Client: The target is ribosome hibernation promoting factor from Bacteroidota: MKVHTEAVQFKADQKLINFIEKRLAKMEQYFDRIIEARVILKLENSGQIKDKVAEVSLSVPGDTIFVKETNKSFEASIDGAADALKRQLLKYKEKVKGY

The starting antibody Fv is: VH: QVQLQQSGPRLVRPSQTLSLTCAISGDSIRTTKYGWSWIRQSPSRGLEWLGRTGYLFPWINDYAVSVKSRITVNPDTSRNQFTLQLNSVTPEDTALYYCARINLPPFKPLFDYWGQGTLVTVSS VL: QSALTQPASVSGSPGQSITISCTGTSSDIGLNYLVSWYQQHPDKAPKVLLYDRNKRRSGVSSRFSGSKSGNTASLTISGLQAEDQADYHCSSYVSGPVWVFGGGTKLTVL

Co-folded model of the target and the binder:
């Protein structure tokens, strides 16, 4: 599965990019026909502690699944996104069961 | 060049079934790159996506919640066309109906080719 | 009622810039970056202008640009011309899949 990561108005270091790719690669254990993942990292500077936004999508045959998480770190946001994606992937797997 | 040509009746009585056909030239309905959609337009509702069919091993259909209980979209691979059937129509189904091609993942979802439109009136 | 709210009409003089907004809920547009804009002249099918919120379709003038912030997407037309007079529709892709549209905006070039 290819993972495309974009950071808006900052540069994500390689350690963060590697974390994202490793964490999202685990999504393949829930559904084996994931085409690609896209990640957009943003800073929501409102003075709040939780200002690290991850917008994540997974493309599967026939749909694209979107989640958005905000947390104190991008890693925490990606972990929350992965949990939400797991739930949606399992729901999608049940929808396409019998293919 | 891809072209979508619509056909079907323009007047339907309430409680009957609205049926429209969209013939495809310049592309194959069996492609895994594109899906095949019906969209309608009315002054009160604007553009409204109704549903689509797509070849994803096998055919998968998805329908808008507002019409899910009444709609069927069927591919016909031998004629390279697809149909809309909308059951139990009311005057609120009066609209200009379009067929359109939609890109499938990983391509960005947009409706790039549209039929010419068919104004269907539901009236006694 | 449309899932996405657009102004019913906007107007501008030749050479001016205008912006059309498209607003919805977090689930209908705020989570998604797959927003598209369509131009529709009278008695014609819609034609895609922008996709992926800010990318122009091949052959579309650079006078058309798009952006998205939170629950609002925007279409900006700079250097207005008479042929820009048309209806403009926003669309968002929602997982399911579902496509949602705005109610449309009539642009008048004065």
């Amino acid at each position: 599965m290819k993972v495309h990561t974009e950071a808006v108005q900052f540069k994500a270091d390689q350690k963060l990019i590697n974390f994202i790719e490793k964490r999202l690669a685990k999504m393949e254990q829930y559904f084996d026909r994931i085409i690609e993942a896209r990640v957009i990292l943003k800073l929501e500077n409102s003075g709040q502690i939780k200002d690290k936004v991850a917008e994540v999508s997974l493309s599967v045959p026939g749909d694209t699944i979107f989640v958005k998480e905000t947390n104190k770190s991008f890693e925490a946001s990606i972990d929350g996104a992965a949990d939400a994606l797991k739930r949606q992937l399992l729901k999608y797997k049940e929808k396409v069961k019998g293919y | 060049q891809v072209q979508l040509q619509q056909s079907g009746p323009r007047l339907v009585r309430p409680s009957q079934t609205l049926s429209l056909t969209c013939a495809i030239s310049g592309d194959s309905i069996r492609t895994t790159k594109y899906g095949w959609s019906w969209i309608r337009q009315s002054p009160s509702r604007g553009l409204e996506w109704l549903g689509r069919t797509g070849y994803l091993f096998p055919w998968i259909n998805d329908y808008a919640v507002s019409v899910k209980s009444r709609i069927t979209v069927n591919p016909d691979t031998s004629r390279n066309q697809f149909t809309l059937q909308l059951n139990s129509v009311t005057p609120e189904d009066t609209a200009l109906y379009y067929c359109a091609r939609i890109n499938l993942p990983p391509f960005k979802p947009l409706f790039d080719y549209w039929g010419q439109g068919t104004l269907v009136t539901v009236s006694s | 009622q449309s899932a996405l709210t657009q102004p019913a009409s906007v107007s501008g003089s030749p050479g001016q810039s205008i912006t059309i907004s498209c607003t919805g809920t977090s689930s209908d547009i705020g989570l998604n970056y797959l927003v598209s804009w369509y131009q529709q002249h009278p008695d014609k099918a819609p034609k895609v202008l922008l996709y992926d919120r800010n990318k122009r379709r091949s052959g579309v003038s650079s006078r058309f640009s798009g952006s998205k912030s939170g629950n609002t997407a925007s279409l900006t037309i700079s250097g207005l011309q008479a042929e820009d007079q048309a209806d403009y529709h926003c669309s968002s892709y929602v997982s399911g899949p579902v496509w949602v549209f705005g109610g449309g905006t009539k642009l008048t070039v004065l």

All structures and outcomes here come from computed predictions, not from binding measurements.

With each chain numbered sequentially, what does light-chain S95K in CDR-L3 do?

Consultant: It scores below the starting design. Serine hydrogen-bonds to the backbone of target T64 and F66. The lysine variant cannot be placed reliably on the target, so its contacts are unknown, though a long, charged side chain may fit poorly here.

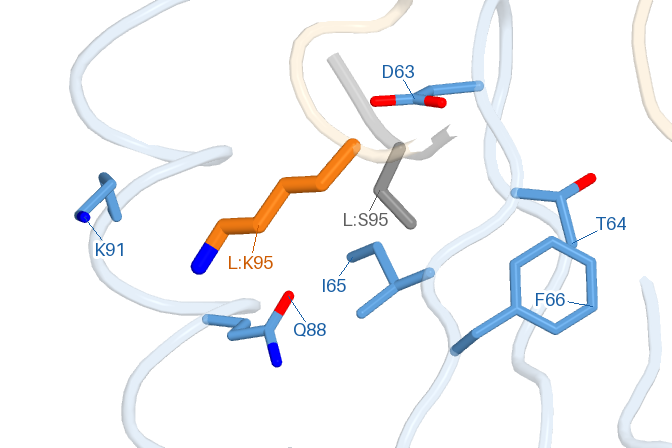
Light-chain S95K is overlaid on the earlier design's pose, with the old side chain gray, the new one orange, and target D63, T64, I65, F66, Q88 and K91 blue. Throughout, dashed lines are the polar contacts of just the one model drawn; a bond that most other predictions lack is treated as absent in the text.

Client: What about heavy-chain L56F in CDR-H2?

Consultant: The modelled interaction gets stronger. Phenylalanine keeps leucine's packing against target P61 and G62, and the backbones of heavy-chain F56 and F57 now hydrogen-bond to target R33. The ring may settle the binder's loop in a position that allows those bonds. This becomes the best design so far.

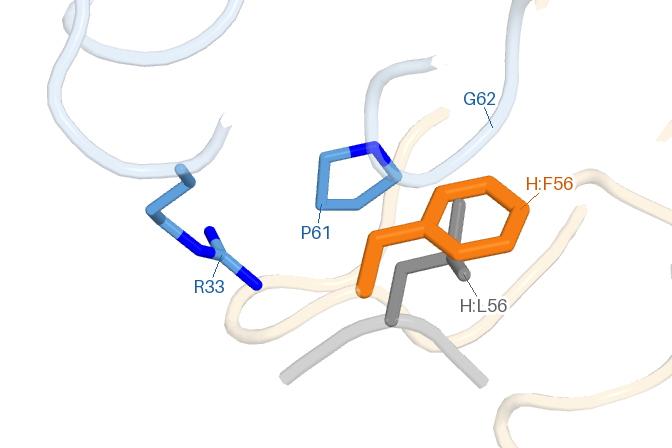
Heavy-chain L56F is shown with target R33, P61 and G62.

Client: How does light-chain G96N in CDR-L3 compare?

Consultant: It ranks about level with the best design so far, and glycine stays. The glycine backbone hydrogen-bonds to target D63 and K95, whereas asparagine only grazes D63. The contacts do not explain why that loss costs so little.

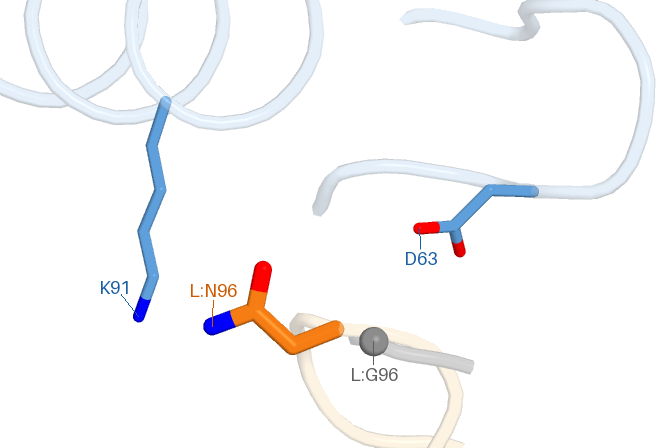
Light-chain G96N is shown with target D63 and K91.

Client: And its neighbour, light-chain P97Y?

Consultant: That ranks far lower. Proline rests against target D63, while the tyrosine variant has no dependable predicted placement. Proline's compact ring restricts the backbone and may hold CDR-L3 in a useful shape.

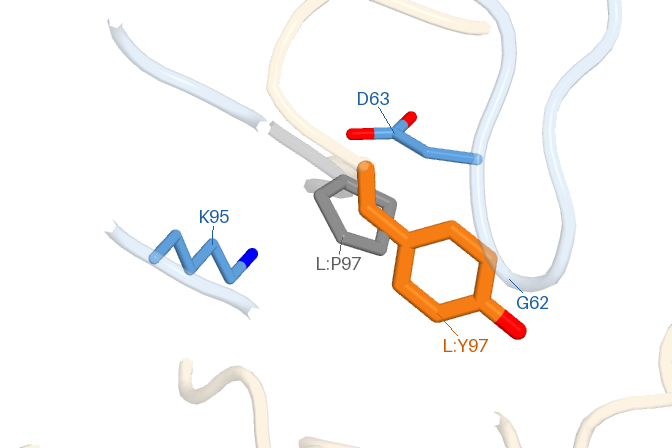
Light-chain P97Y appears with target G62, D63 and K95.

Client: What happens with heavy-chain L104V in CDR-H3?

Consultant: It scores above the best design so far and is carried forward. Leucine hardly reaches target G62, but valine packs against it, as heavy-chain P105 now does too. Heavy-chain R52 also no longer sits near the similarly positive target K95. The shorter, branched side chain probably lets the loops fit more closely.

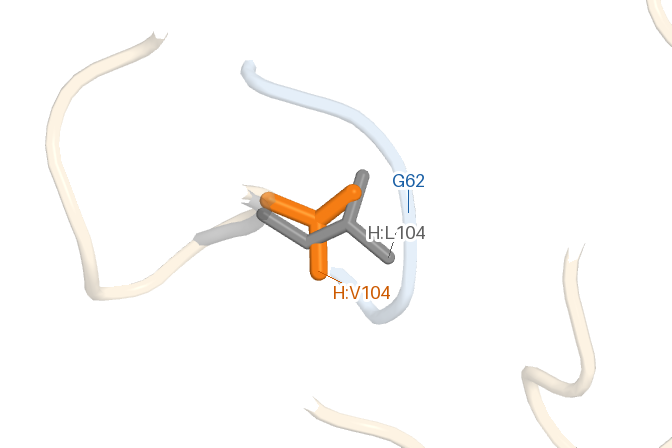
Heavy-chain L104V is shown with target G62.

Client: Suppose heavy-chain F57E in CDR-H2 is paired with light-chain S95H?

Consultant: The ranking is essentially unchanged, and neither is kept. Glutamate retains the backbone hydrogen bond to target R33 and adds a salt bridge with it. Histidine trades serine's bonds to target T64 and F66 for packing against I65. A gain may offset a loss, but this trial cannot separate them.

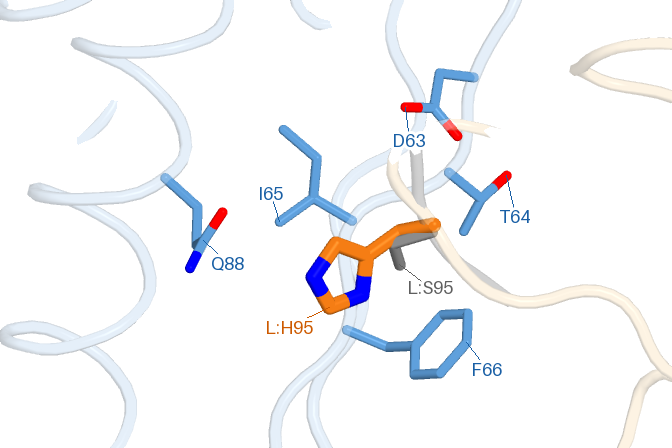
Light-chain S95H appears with target D63, T64, I65, F66 and Q88.

Client: How does light-chain P97K fare?

Consultant: The modelled interaction gets weaker. Lysine keeps the packing against target D63, adds a salt bridge to it and reaches Y92, but brings positive charge near target K95. Light-chain S95 gains a hydrogen bond to target Q88 but loses its bond to T64, light-chain G96 loses its bond to target D63, and heavy-chain P106 leaves target I35. Together with the tyrosine result, this suggests proline supports the surrounding contacts.

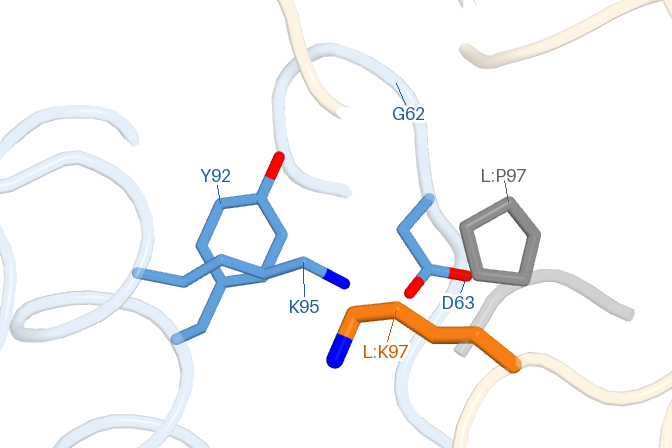
Light-chain P97K is shown with target G62, D63, Y92 and K95.

Client: And lysine one position earlier, light-chain G96K?

Consultant: It ranks lower. Glycine's backbone bonds to target D63 and K95 give way to a glancing contact with D63. Heavy-chain F57 gains packing against target R33, but heavy-chain P106 leaves target I35, light-chain S95 loses its bond to target F66, and heavy-chain R52 approaches the like charge of target K95. These wider shifts may contribute to the drop.

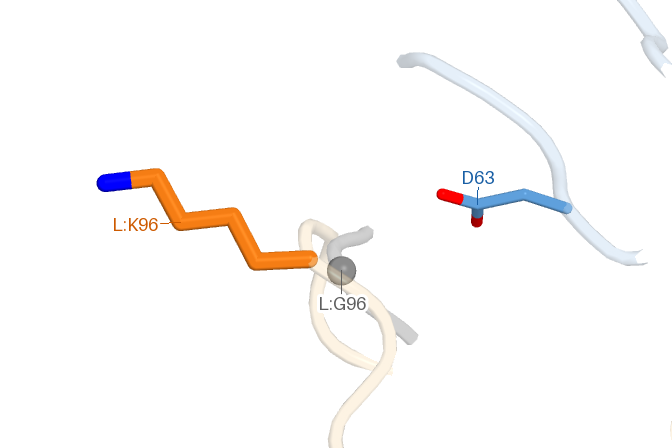
Light-chain G96K appears with target D63.

Client: What does heavy-chain P58L in CDR-H2 do?

Consultant: It scores far below the best design so far. Either residue packs against target Y99, but with leucine, heavy-chain F56 and F57 lose their backbone bonds to target R33. F57 instead lies against target R33, P61 and V96. Proline probably holds the turn that presents those backbone groups, and the extra packing does not appear to compensate.

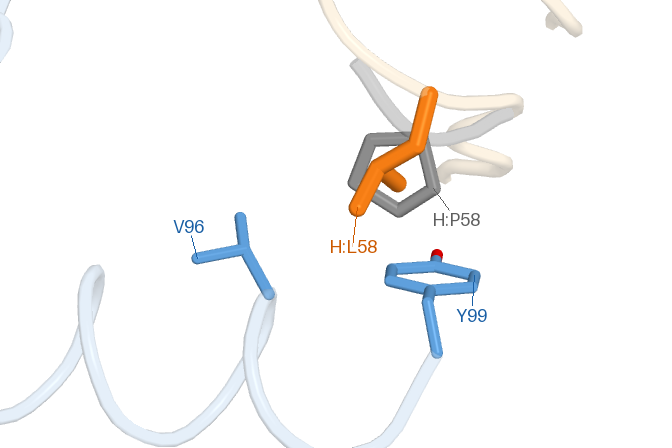
Heavy-chain P58L is shown with target V96 and Y99.

Client: What about light-chain G30D in CDR-L1?

Consultant: This variant ranks lower. Glycine only brushes target K68, whereas aspartate packs against it and forms a salt bridge. However, light-chain L31 loses contact with target F66. An exposed charge pair competes with water and may be worth less than that hydrophobic packing.

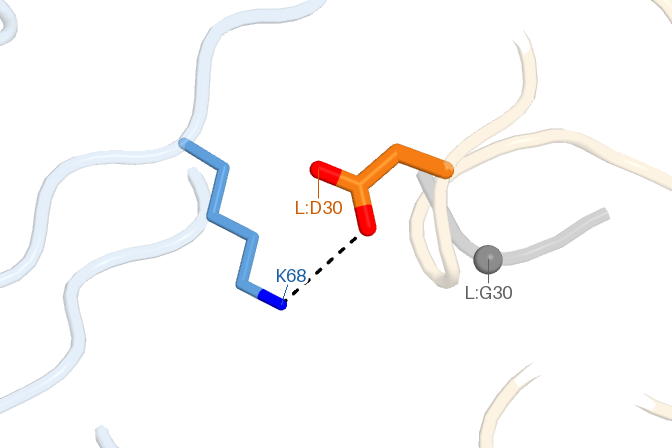
Light-chain G30D appears with target K68.

Client: How does light-chain G96A turn out?

Consultant: The modelled interaction weakens. Alanine lacks glycine's backbone bonds to target D63 and K95 and only skims D63 and T64. Glycine may allow a backbone shape that other residues resist, but asparagine loses the same bonds without a clear penalty, so that explanation is incomplete.

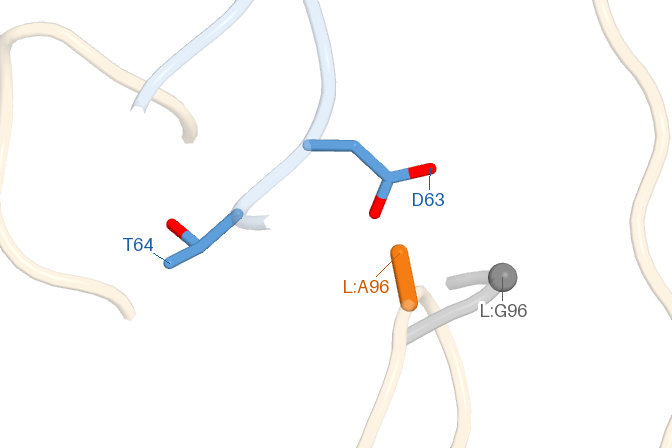
Light-chain G96A is shown with target D63 and T64.

Client: What if light-chain Y33D in CDR-L1 comes together with light-chain S95F?

Consultant: The pair ranks higher, and both substitutions join the best design so far. Tyrosine packs against target I40 and hydrogen-bonds to K42, while aspartate makes no lasting contact. Phenylalanine gives up serine's hydrogen bonds but spreads across target D63, T64 and I65 and the helix residues Q88 and Y92. Heavy-chain P106 loses contact with target I35. An aromatic ring spanning strand and helix is a plausible source of the gain, but neither substitution is tested alone.

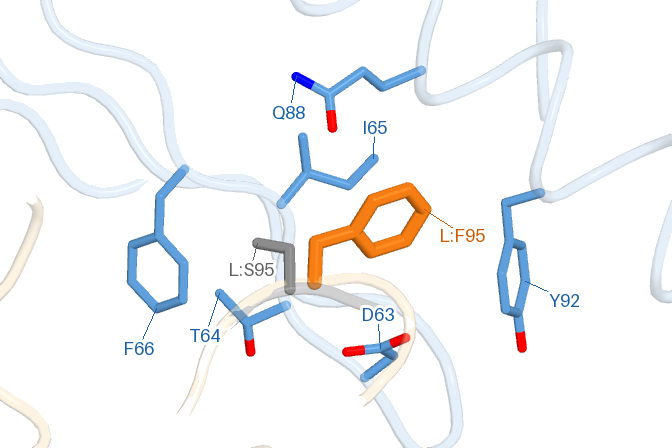
Light-chain S95F appears with target D63, T64, I65, F66, Q88 and Y92.

Client: And heavy-chain I60V in CDR-H2?

Consultant: It scores below the best design so far. Both side chains pack against target Y99. Heavy-chain P105 loses target S59 and heavy-chain R52 nears target K95, while heavy-chain P106 regains target I35 and heavy-chain K108 moves away from the positive target R38. These mixed changes give no clear cause, though the smaller valine may cover Y99 less well.

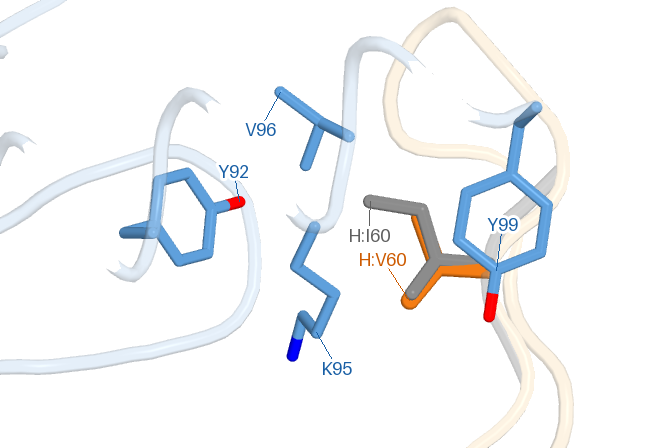
Heavy-chain I60V is shown with target Y92, K95, V96 and Y99.

Client: How about heavy-chain R52K in CDR-H2 with light-chain L34K in CDR-L1?

Consultant: The modelled interaction gets much weaker. Arginine hydrogen-bonds to the backbone of target G62, which its replacement scarcely contacts. Leucine packs against target F66, but lysine there finds no stable partner, and light-chain L31 and N32 also leave F66. Light-chain D33 and R53 approach like charges at target E55 and K42 respectively, although heavy-chain K108 moves clear of target R38. Either substitution, or both, could be responsible.

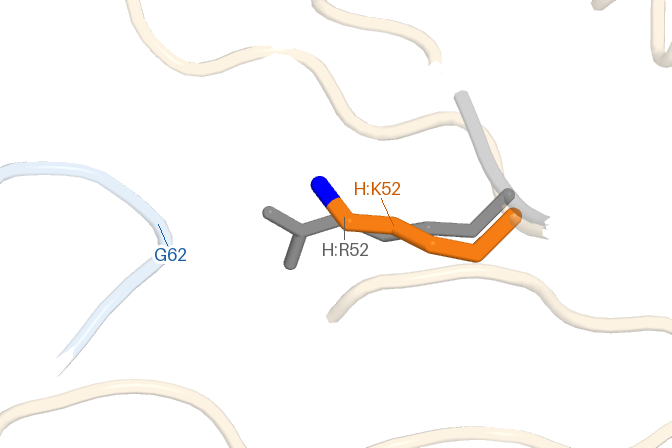
Heavy-chain R52K appears with target G62.

Client: What does light-chain L31F in CDR-L1 give?

Consultant: It ranks lower. Leucine and phenylalanine both lie against target F66, so the contacts offer no explanation. The flat, larger ring may simply fit less well.

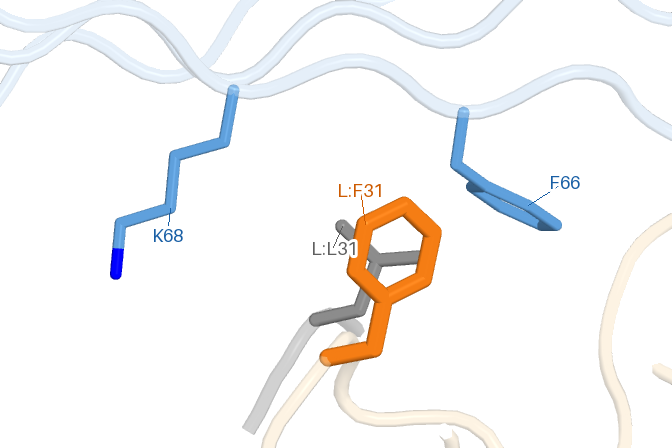
Light-chain L31F is shown with target F66 and K68.

Client: And light-chain L31Y?

Consultant: That also scores below the best design so far. Tyrosine keeps the packing against target F66 and adds a hydrogen bond to its backbone, while heavy-chain K108 moves away from target R38. Yet light-chain L34 and Y93 stop packing against F66. Both aromatic results suggest that leucine's shape suits this shared surface better.

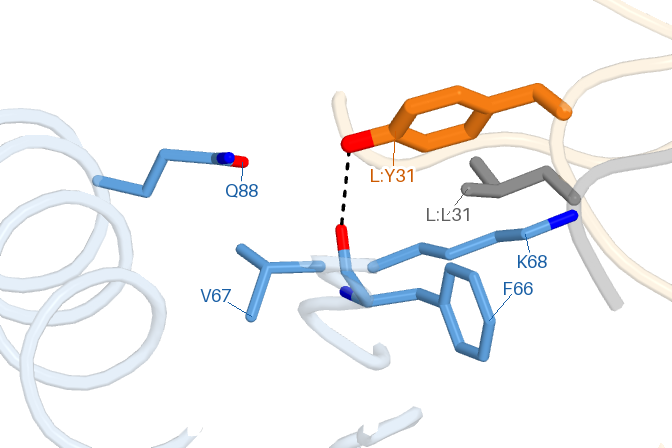
Light-chain L31Y appears with target F66, V67, K68 and Q88.

Client: What happens with light-chain G30Y and N32W together in CDR-L1?

Consultant: The modelled interaction is weaker. Where glycine just brushes target K68, tyrosine packs against F66 and K68. Tryptophan keeps asparagine's contact with target F66 and extends to E55 and S57. These added contacts do not explain the drop. The bulk might strain the loop, but neither substitution can be singled out.

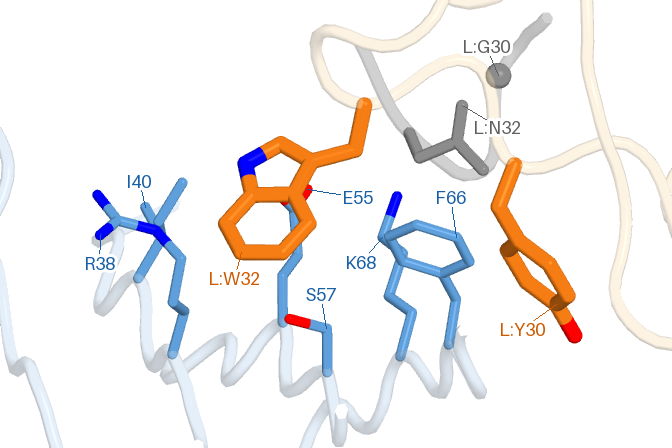
Light-chain G30Y and N32W are shown with target R38, I40, E55, S57, F66 and K68.

Client: Which design ranks highest overall?

Consultant: The one carrying heavy-chain L56F and L104V with light-chain Y33D and S95F. It scores far above the start, and its interface is predicted with confidence.

Its sequence is: VH: QVQLQQSGPRLVRPSQTLSLTCAISGDSIRTTKYGWSWIRQSPSRGLEWLGRTGYFFPWINDYAVSVKSRITVNPDTSRNQFTLQLNSVTPEDTALYYCARINVPPFKPLFDYWGQGTLVTVSS VL: QSALTQPASVSGSPGQSITISCTGTSSDIGLNDLVSWYQQHPDKAPKVLLYDRNKRRSGVSSRFSGSKSGNTASLTISGLQAEDQADYHCSSYVFGPVWVFGGGTKLTVL

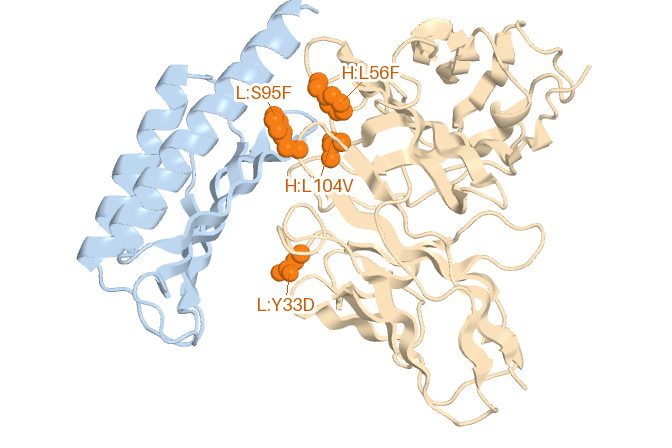
The whole final complex shows the target in pale blue and the binder in pale orange, with side chains that differ from the start as orange spheres.

Client: So what does this target want from a binder?

Consultant: The predictions favor a close fit around the target's loop and strand from P61 to F66. On the heavy chain, that means aromatic F56, compact V104 and P105 against the loop, with R52 bonding to the backbone of target G62. Heavy-chain P58 appears to support the backbone bonds to target R33, and joins I60 and N61 against target Y99. Acidic heavy-chain D62 pairs with target K95.

On the light chain, they favor L31, N32, L34 and Y93 gathered around target F66, with Y93 also hydrogen-bonding to target D63 and T64. Light-chain F95, at least alongside D33, suits the surface between the target's strand and helix, followed by flexible G96 and rigid P97 at target D63.

They disfavor replacing heavy-chain P58 or light-chain P97, shortening heavy-chain I60, putting lysine at light-chain positions 95 to 97, and making heavy-chain R52K together with light-chain L34K. The aromatic substitutions tried at light-chain positions 30 to 32 also rank lower. In these models, a new salt bridge or hydrogen bond tends not to pay when existing packing or backbone bonds are lost with it.